# Editing a minibinder against a Flavobacterium intein

The target is a Flavobacterium intein, or possibly one domain of it: MKIQSKLFLAISFLLITTFSFSQEKFENEKLALVNDIFHNTTRENIVSYMENKHFDTDKVEKTEYLKSGVEIEEELVFSFYLENEGELEKIEILYGKNKKIVEVTYDFYGAANTSLIEKELKDKKYKSKIDNFEILGSTVTHYIWRKSRNKNSFRTYFSNSNNTGELTYGIIE

The starting binder has 73 residues: MRLDIFEVLEIKPRSGGRVDLKVRDEDGDRKSYRLDNPQFTLIEPVDDNTVLVLLRFEIDGEEQAAEAYLRLQ

The two are predicted to dock like this:
Amino acid sequence: MKIQSKLFLAISFLLITTFSFSQEKFENEKLALVNDIFHNTTRENIVSYMENKHFDTDKVEKTEYLKSGVEIEEELVFSFYLENEGELEKIEILYGKNKKIVEVTYDFYGAANTSLIEKELKDKKYKSKIDNFEILGSTVTHYIWRKSRNKNSFRTYFSNSNNTGELTYGIIE
Amino acid sequence: MRLDIFEVLEIKPRSGGRVDLKVRDEDGDRKSYRLDNPQFTLIEPVDDNTVLVLLRFEIDGEEQAAEAYLRLQ
Repeated sequence: MKIQSKLFLAISFLLITTFSFSQEKFENEKLALVNDIFHNTTRENIVSYMENKHFDTDKVEKTEYLKSGVEIEEELVFSFYLENEGELEKIEILYGKNKKIVEVTYDFYGAANTSLIEKELKDKKYKSKIDNFEILGSTVTHYIWRKSRNKNSFRTYFSNSNNTGELTYGIIE
Repeated sequence: MRLDIFEVLEIKPRSGGRVDLKVRDEDGDRKSYRLDNPQFTLIEPVDDNTVLVLLRFEIDGEEQAAEAYLRLQ
């Protein structure tokens, strides 16, 4: 049990590490979409990908992204719009260095959609943490959803005044 | 450096006190900035849906301030 035992251990280790990088599957369409965009699209194919998802690709907004006094030439924000049942939905993709996706944000309508997203995250053993932001005397509450061993996190937010939800997926800075 | 911020189009809080702003500068161009712990102070109402604010933030350890229009959603 010499060379074949070492080969078996090496193959087993490779299988374990490969399996650890498998993309998680989601039943909720919005969760599945942001996850798929983040893991399975490139800067070069994103317009074609979003067109196949029925987003408007005639009016792709591209905005230079500058963080905190540092101009980062390769960080760009692409915004794609979809009209869904009379309401305008938006997907926003932040590209960072080397044209890699940093975050994907999906803006959508309704408390019910937000609740369904959060329910699936709970069912899949994500733990939430409250992250509050104060602006002009008002508190904006975000939930950060983390699952141990995952590099990426989800963030959810619901605006009562606008009846809008926001789902973000990406690497926390 | 000084950021050119005429109008704040979107505010997206991120983790750790960071905030992403989508803005329009004085030339009408859209820009996106990620600011650390920005502070918003009401200067005055402009109309039912817009206020004028003083936006304070730090760049490279130096505090900056900009007056900008903020559309309430």

The site consists mostly of strands. Binder strand 3 pairs with the target's backbone around Glu64 and Leu66, while strand 1 lies near the target's acidic Glu92 and Asp107. The target also offers a hydrophobic patch of Phe133, Ile135 and Leu136.

Nothing here was measured: all structures and effects on binding are computed predictions. Each trial edits the best design so far, called the incumbent.

## Trial 1: Asn49Arg/Leu70Tyr

Binder loop residue Asn49 has no lasting target contact, and Leu70, on strand 6, only grazes target Leu136. What happens with arginine and tyrosine in their places?

The design is predicted to bind far better and becomes the incumbent. Tyr70 rests against target Ile135 and Leu136, while Arg49 just reaches target Ser161 and Asn162. The broad ring probably covers the hydrophobic patch more fully, though this trial cannot separate the edits.

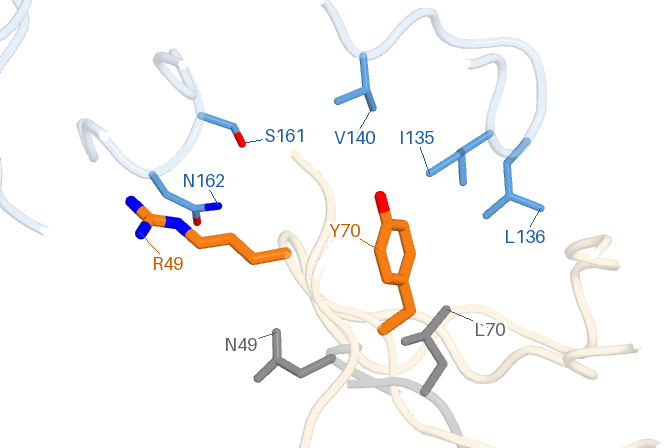
Leu70Tyr and Asn49Arg, with old side chains gray and new ones orange, near target Ile135, Leu136, Ser161 and Asn162 in blue. The close-ups each come from a single predicted structure, whose polar contacts are dashed; the description keeps to bonds found in a majority of the models.

## Trial 2: Leu42Lys/Leu72Val

On binder strand 4, Leu42 brushes target Leu136. In the binder's tail, Leu72 makes backbone hydrogen bonds to target Ser161 and Asn162. How do lysine and valine compare?

They make a far poorer predicted binder and are dropped. Lys42 still brushes Leu136, but Val72 loses steady contact. A charge beside the hydrophobic patch, a loosened tail, or both could be responsible.

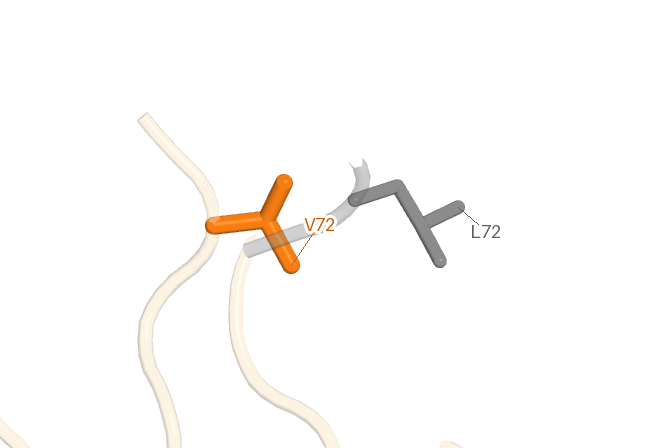
Leu72Val, with the old binder laid onto the new pose and no target residue near enough to draw.

## Trial 3: Tyr70Leu

The binder's Tyr70 lies against target Ile135 and Leu136. What if leucine returns while Arg49 stays?

The variant is predicted to bind far worse, so tyrosine remains. Leu70 manages only a glancing contact with Leu136. This isolates position 70 and suggests that the ring's packing supplied much of the first trial's gain.

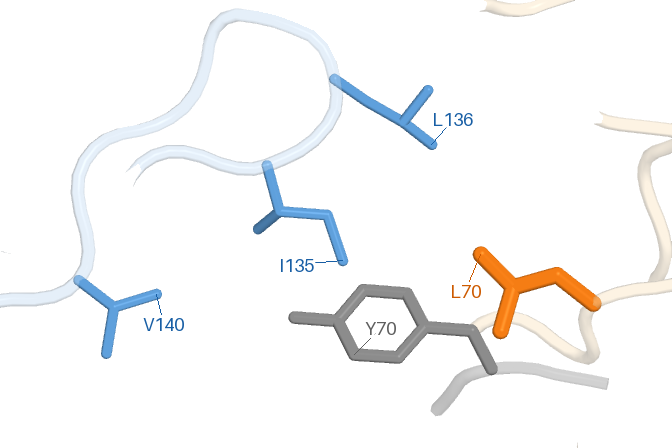
Tyr70Leu beside target Ile135, Leu136 and Val140.

## Trial 4: Ser32Ala

On binder strand 3, Ser32 pairs with the backbone of target Glu64 and Leu66 and sits against Tyr65. What does removing its hydroxyl do?

Predicted binding is about the same, and the incumbent stands. Ala32 keeps these contacts, as expected when strands pair through main-chain atoms. Binder Arg34 loses its backbone pairing without evident cost.

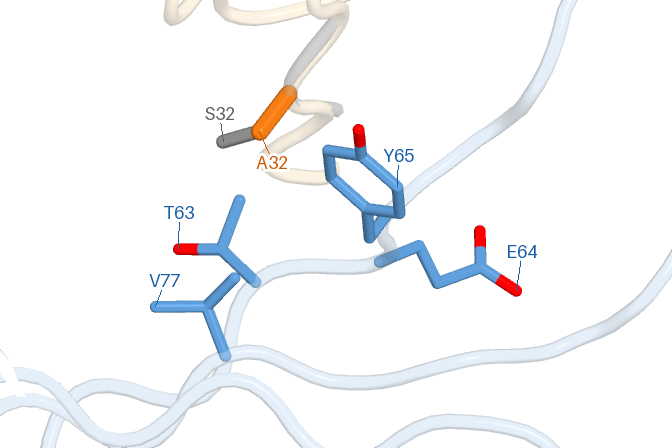
Ser32Ala beside target Thr63, Glu64 and Tyr65.

## Trial 5: Tyr33Val

Next along that binder strand, Tyr33 leans on target Leu66. How does valine, a good strand former, fare here?

It is predicted to bind far worse and is discarded. Val33 still meets Leu66, so that contact alone does not explain the loss. The larger ring may bury more surface or support the binder's own fold.

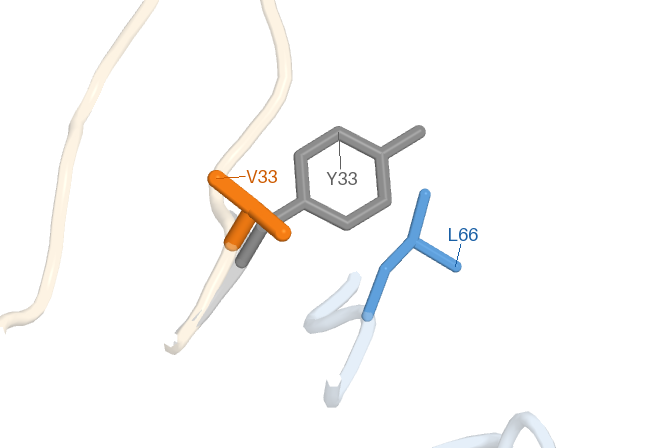
Tyr33Val beside target Leu66.

## Trial 6: Lys12Arg/Ser15Pro/Arg49Lys

On binder strand 1, Lys12 forms a salt bridge with target Asp107 near the like-charged Lys90, and Ser15 touches target His142. Binder Arg49 skims target Ser161 and Asn162. What comes of editing all three?

The result is a better predicted binder and the new incumbent. Arg12, still near Lys90, bridges target Glu92, Asp107 and Glu166. Pro15 contacts target Asp131 as well as His142, and Lys49 remains peripheral. Arginine's broad charged group plausibly suits the acidic cluster, and proline may stiffen the chain, but neither effect is isolated.

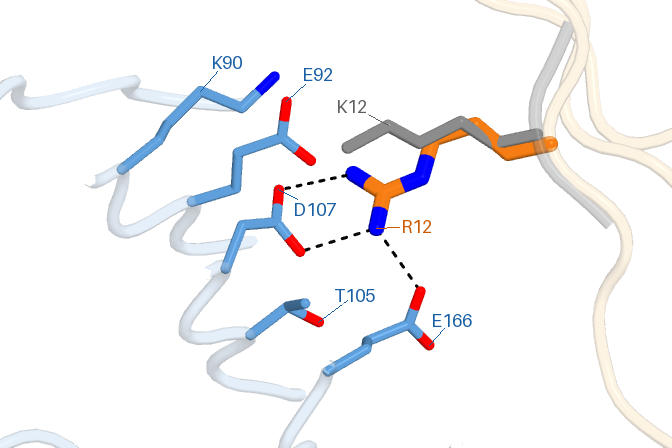
Lys12Arg among target Lys90, Glu92, Asp107 and Glu166.

## Trial 7: Pro15Glu/Phe40Met/Leu72Phe

Binder Pro15 touches target Asp131 and His142, Phe40 on strand 4 covers target Ile135 and Leu136, and Leu72 hydrogen-bonds to target Ser161 and Asn162. How do their replacements fare?

The design is predicted to bind worse and is set aside. Glu15 gains a salt bridge to target Arg155, Met40 keeps the same partners, and Phe72 reaches Leu136 but loses Asn162. Losing proline's rigidity, the ring at 40 or the tail's fit may outweigh the added contacts.

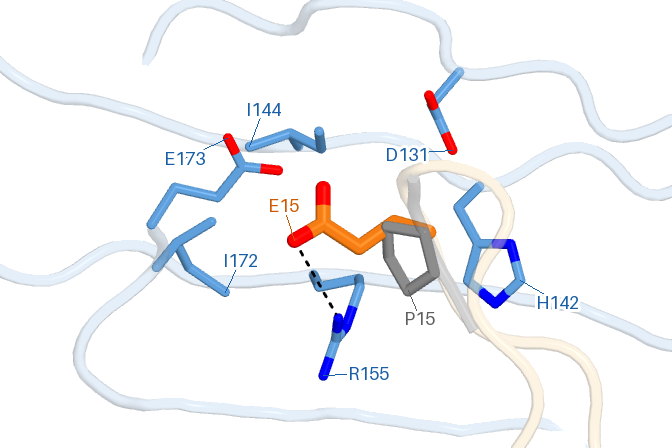
Pro15Glu near target Asp131, His142, Ile144 and Arg155.

## Trial 8: Leu72Glu

Binder Leu72 engages target Ser161 and Asn162 through backbone hydrogen bonds. What does an acidic side chain change?

This is a far poorer predicted binder, so leucine stays. Glu72 holds no stable target contact. Leucine probably helps position the tail, which would explain why a side chain matters to bonds made by the backbone.

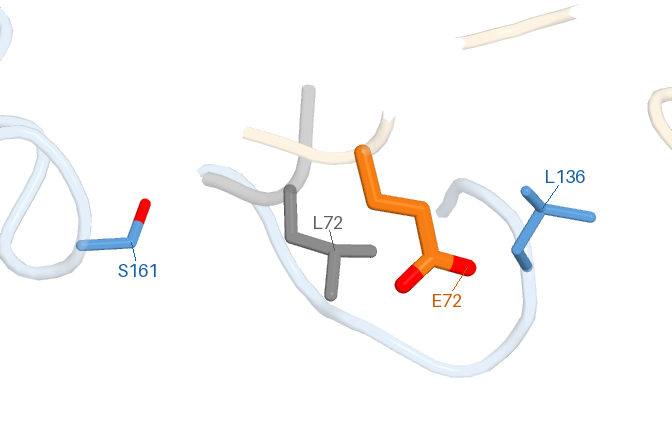
Leu72Glu near target Leu136 and Ser161.

## Trial 9: Leu42Tyr

Binder Leu42 makes only slight contact with target Leu136. What does a larger, aromatic residue do here?

The variant is predicted to bind far worse and is not kept. Tyr42 also merely grazes Leu136, leaving the loss unexplained by its own contacts. Leucine may fit the binder's internal packing better.

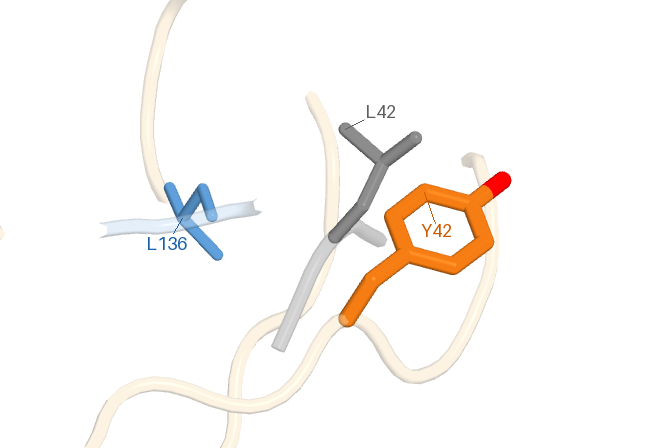
Leu42Tyr beside target Leu136.

## Trial 10: Val53Tyr/Arg71His

Val53, on binder strand 5, brushes target Leu136, and Arg71, on strand 6, lies against target Asn162. What follows from putting rings at both positions?

A far poorer predicted binder results, and the incumbent holds. Tyr53 now presses on Leu136, while His71 loses steady contact. The tyrosine may crowd its neighbours, though either edit could carry the cost.

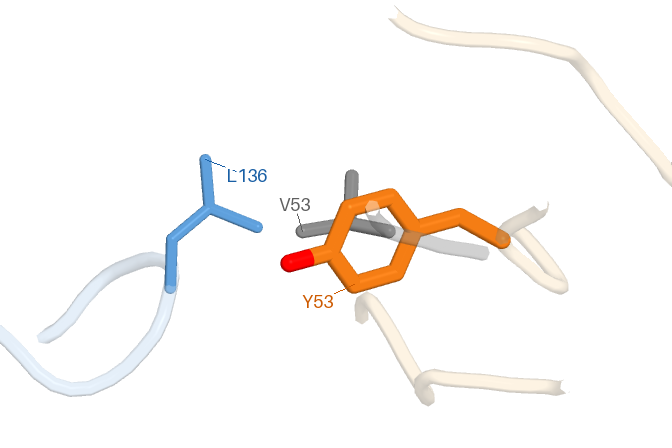
Val53Tyr beside target Leu136.

## Trial 11: Ser32Ala/Arg71Gln

Binder Ser32 pairs with target Glu64 and Leu66, and Arg71 touches target Asn162. How do alanine and glutamine compare?

Predicted binding hardly moves, and neither edit is adopted. Ala32 preserves the pairing, while Gln71 has no lasting contact. Arg71's contact thus seems dispensable, which points toward Tyr53, or histidine specifically, as the trouble in trial 10.

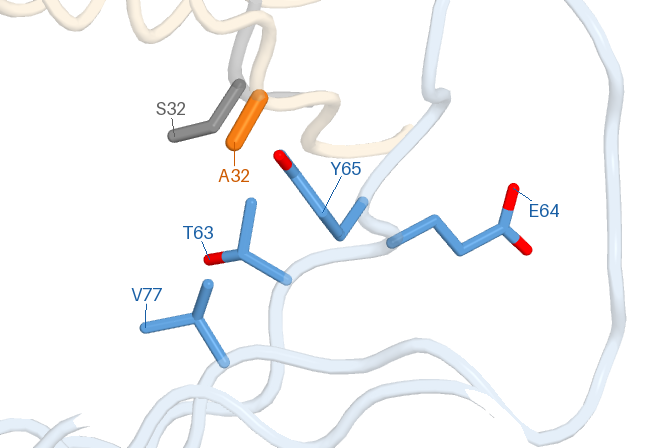
Ser32Ala near target Thr63, Glu64 and Tyr65.

## Trial 12: Lys31Arg/Gln73Asn

Lys31, on binder strand 3, forms a salt bridge with target Glu64. The binder's terminal Gln73 contacts target Val140, Tyr157 and Ser159. What do chemically similar replacements bring?

The design is predicted to bind about as well, leaving the incumbent in place. Arg31 retains the bridge. Asn73 keeps Val140 and Tyr157 and trades the hydrogen bond to Ser159 for one to target Thr139, apparently an even exchange.

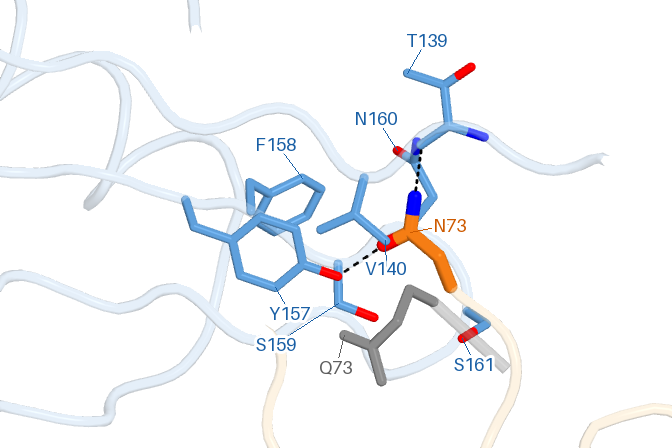
Gln73Asn among target Thr139, Val140, Tyr157 and Ser159.

## Trial 13: Met1Thr/Arg14Leu/Tyr70Ile

Binder Met1 has no steady partner, Arg14 on strand 1 bridges target Glu166, and Tyr70 covers target Ile135 and Leu136. What is the effect of replacing them together?

The variant is predicted to bind far worse and is rejected. Neither Thr1 nor Ile70 holds the target, and Leu14 gives up the bridge, only skimming target His142 and Arg155. Given trial 3, losing tyrosine is a likely cause, and the lost bridge may add to it.

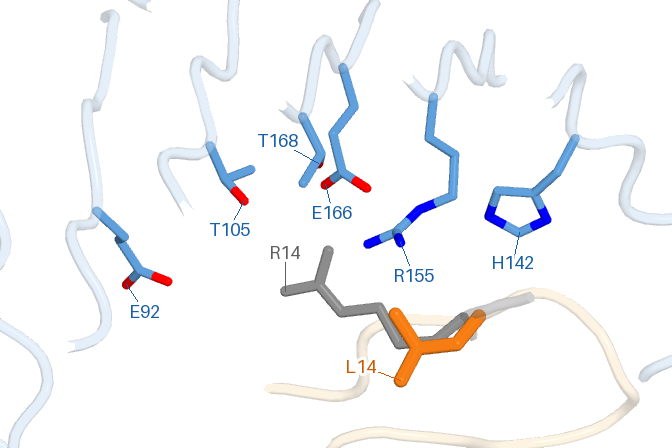
Arg14Leu near target His142, Arg155 and Glu166.

## Trial 14: Gly17Lys

Gly17, in the loop after binder strand 1, scarcely reaches target Phe133. What happens when it gains a long, basic side chain?

The design is predicted to bind better and takes over as incumbent. Lys17 lies against Phe133, while binder Pro13 loses that contact. Lysine's hydrocarbon stem probably supplies packing that glycine cannot, and its charge may also favor the aromatic face.

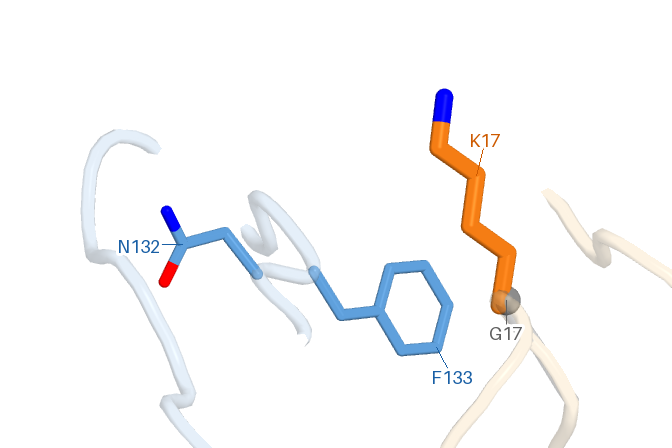
Gly17Lys beside target Asn132 and Phe133.

## Trial 15: Asp29Arg/Ser32Ala

On binder strand 3, Asp29 has no stable target contact, while Ser32 pairs with target Glu64 and Leu66. What does a charge reversal do alongside the alanine?

Predicted binding stays roughly level, so the edits are left behind. Arg29 finds no steady partner, and Ala32 keeps the pairing. Position 29 probably lies outside the working interface.

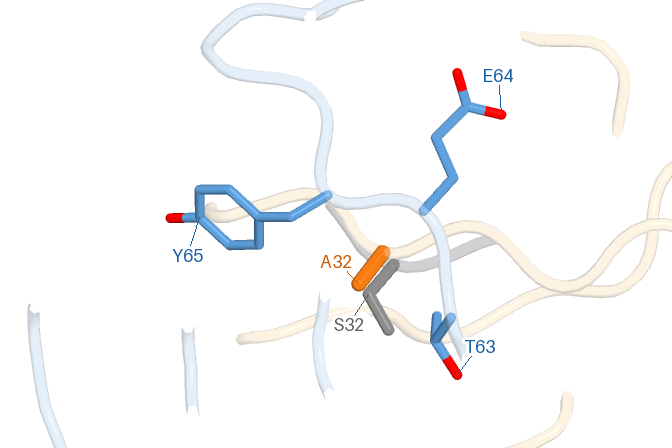
Ser32Ala alongside target Thr63, Glu64 and Tyr65.

## Trial 16: Asp29Arg/Lys31Leu

Binder Asp29 lacks a target partner, whereas Lys31 bridges target Glu64. What if the first becomes basic and the second hydrophobic?

There is little change in predicted binding, and the incumbent stays. Arg29 again makes no lasting contact, and Leu31 touches Glu64 without the bridge. That bridge may be worth little, as is common for charge pairs exposed to water.

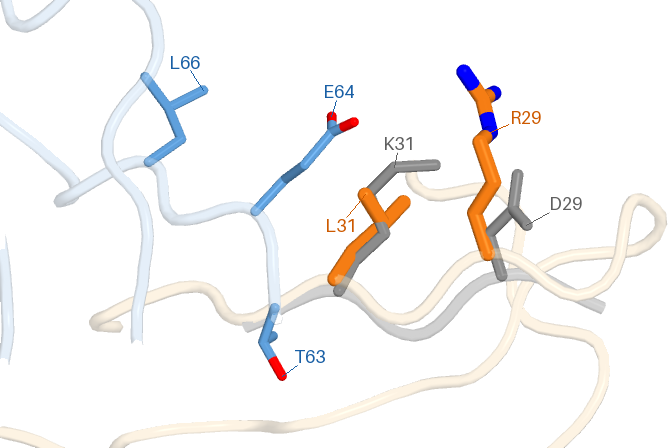
Lys31Leu and Asp29Arg with target Thr63, Glu64 and Leu66.

## Trial 17: Ser32Ala/Lys49Arg

Binder Ser32 pairs with the target's strand, and Lys49 now hydrogen-bonds to the backbone of target Ser161. How do alanine and arginine fare?

They give a comparable predicted binder and are not retained. Both preserve the old contacts, so either basic residue seems to serve at 49. This suggests that trial 6 owed its gain to the strand 1 edits.

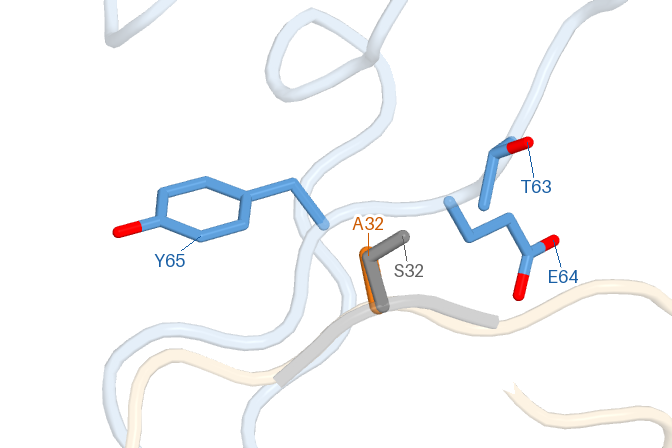
Ser32Ala next to target Thr63, Glu64 and Tyr65.

## Trial 18: Lys17Gly/Tyr70Val

Binder Lys17 rests on target Phe133, and Tyr70 on target Ile135 and Leu136. What happens when both shrink?

The variant is predicted to bind far worse and is dropped. Neither new residue keeps steady contact, and the binder shifts on the target. Reduced coverage of the hydrophobic patch is the likely reason, consistent with trials 3 and 14.

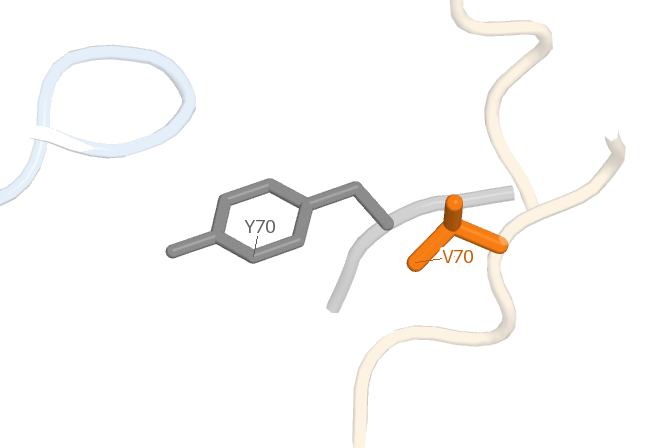
Tyr70Val, with the old binder laid onto the new pose and no target residue near enough to draw.

## The resulting design

The best design comes from trial 14 and is predicted to bind far better than the start, with a confidently modelled interface: MRLDIFEVLEIRPRPGKRVDLKVRDEDGDRKSYRLDNPQFTLIEPVDDKTVLVLLRFEIDGEEQAAEAYYRLQ

Its net edits are Lys12Arg/Ser15Pro/Gly17Lys/Asn49Lys/Leu70Tyr.

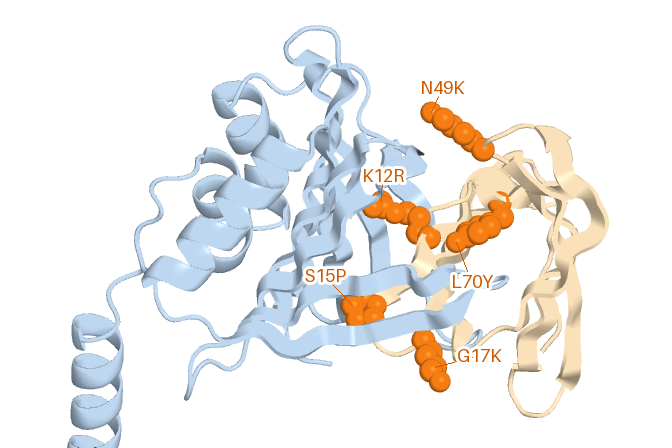
The final complex, with the target pale blue, the binder pale orange and side chains that differ from the start as orange spheres.

## What this target wants

The predictions favor covering the target's hydrophobic patch, with binder Tyr70 and Phe40 on Ile135 and Leu136, and binder Lys17 on Phe133. Tyr70 has the strongest support, since every design replacing it with an aliphatic residue is a far poorer predicted binder. Binder Arg12, facing the acidic cluster, and Pro15 are favored in combination.

Along the paired strand, the predictions favor tyrosine over valine at binder position 33 but tolerate the edits tried at 29, 31 and 32. They also accept either lysine or arginine at 49 and favor leucine at 72, where the tail meets target Ser161 and Asn162.

They argue against glutamate at binder position 72 and tyrosine at 42 and, less directly, against lysine at 42 and tyrosine at 53. Lying near the hydrophobic patch does not by itself mean that a position has room for a ring.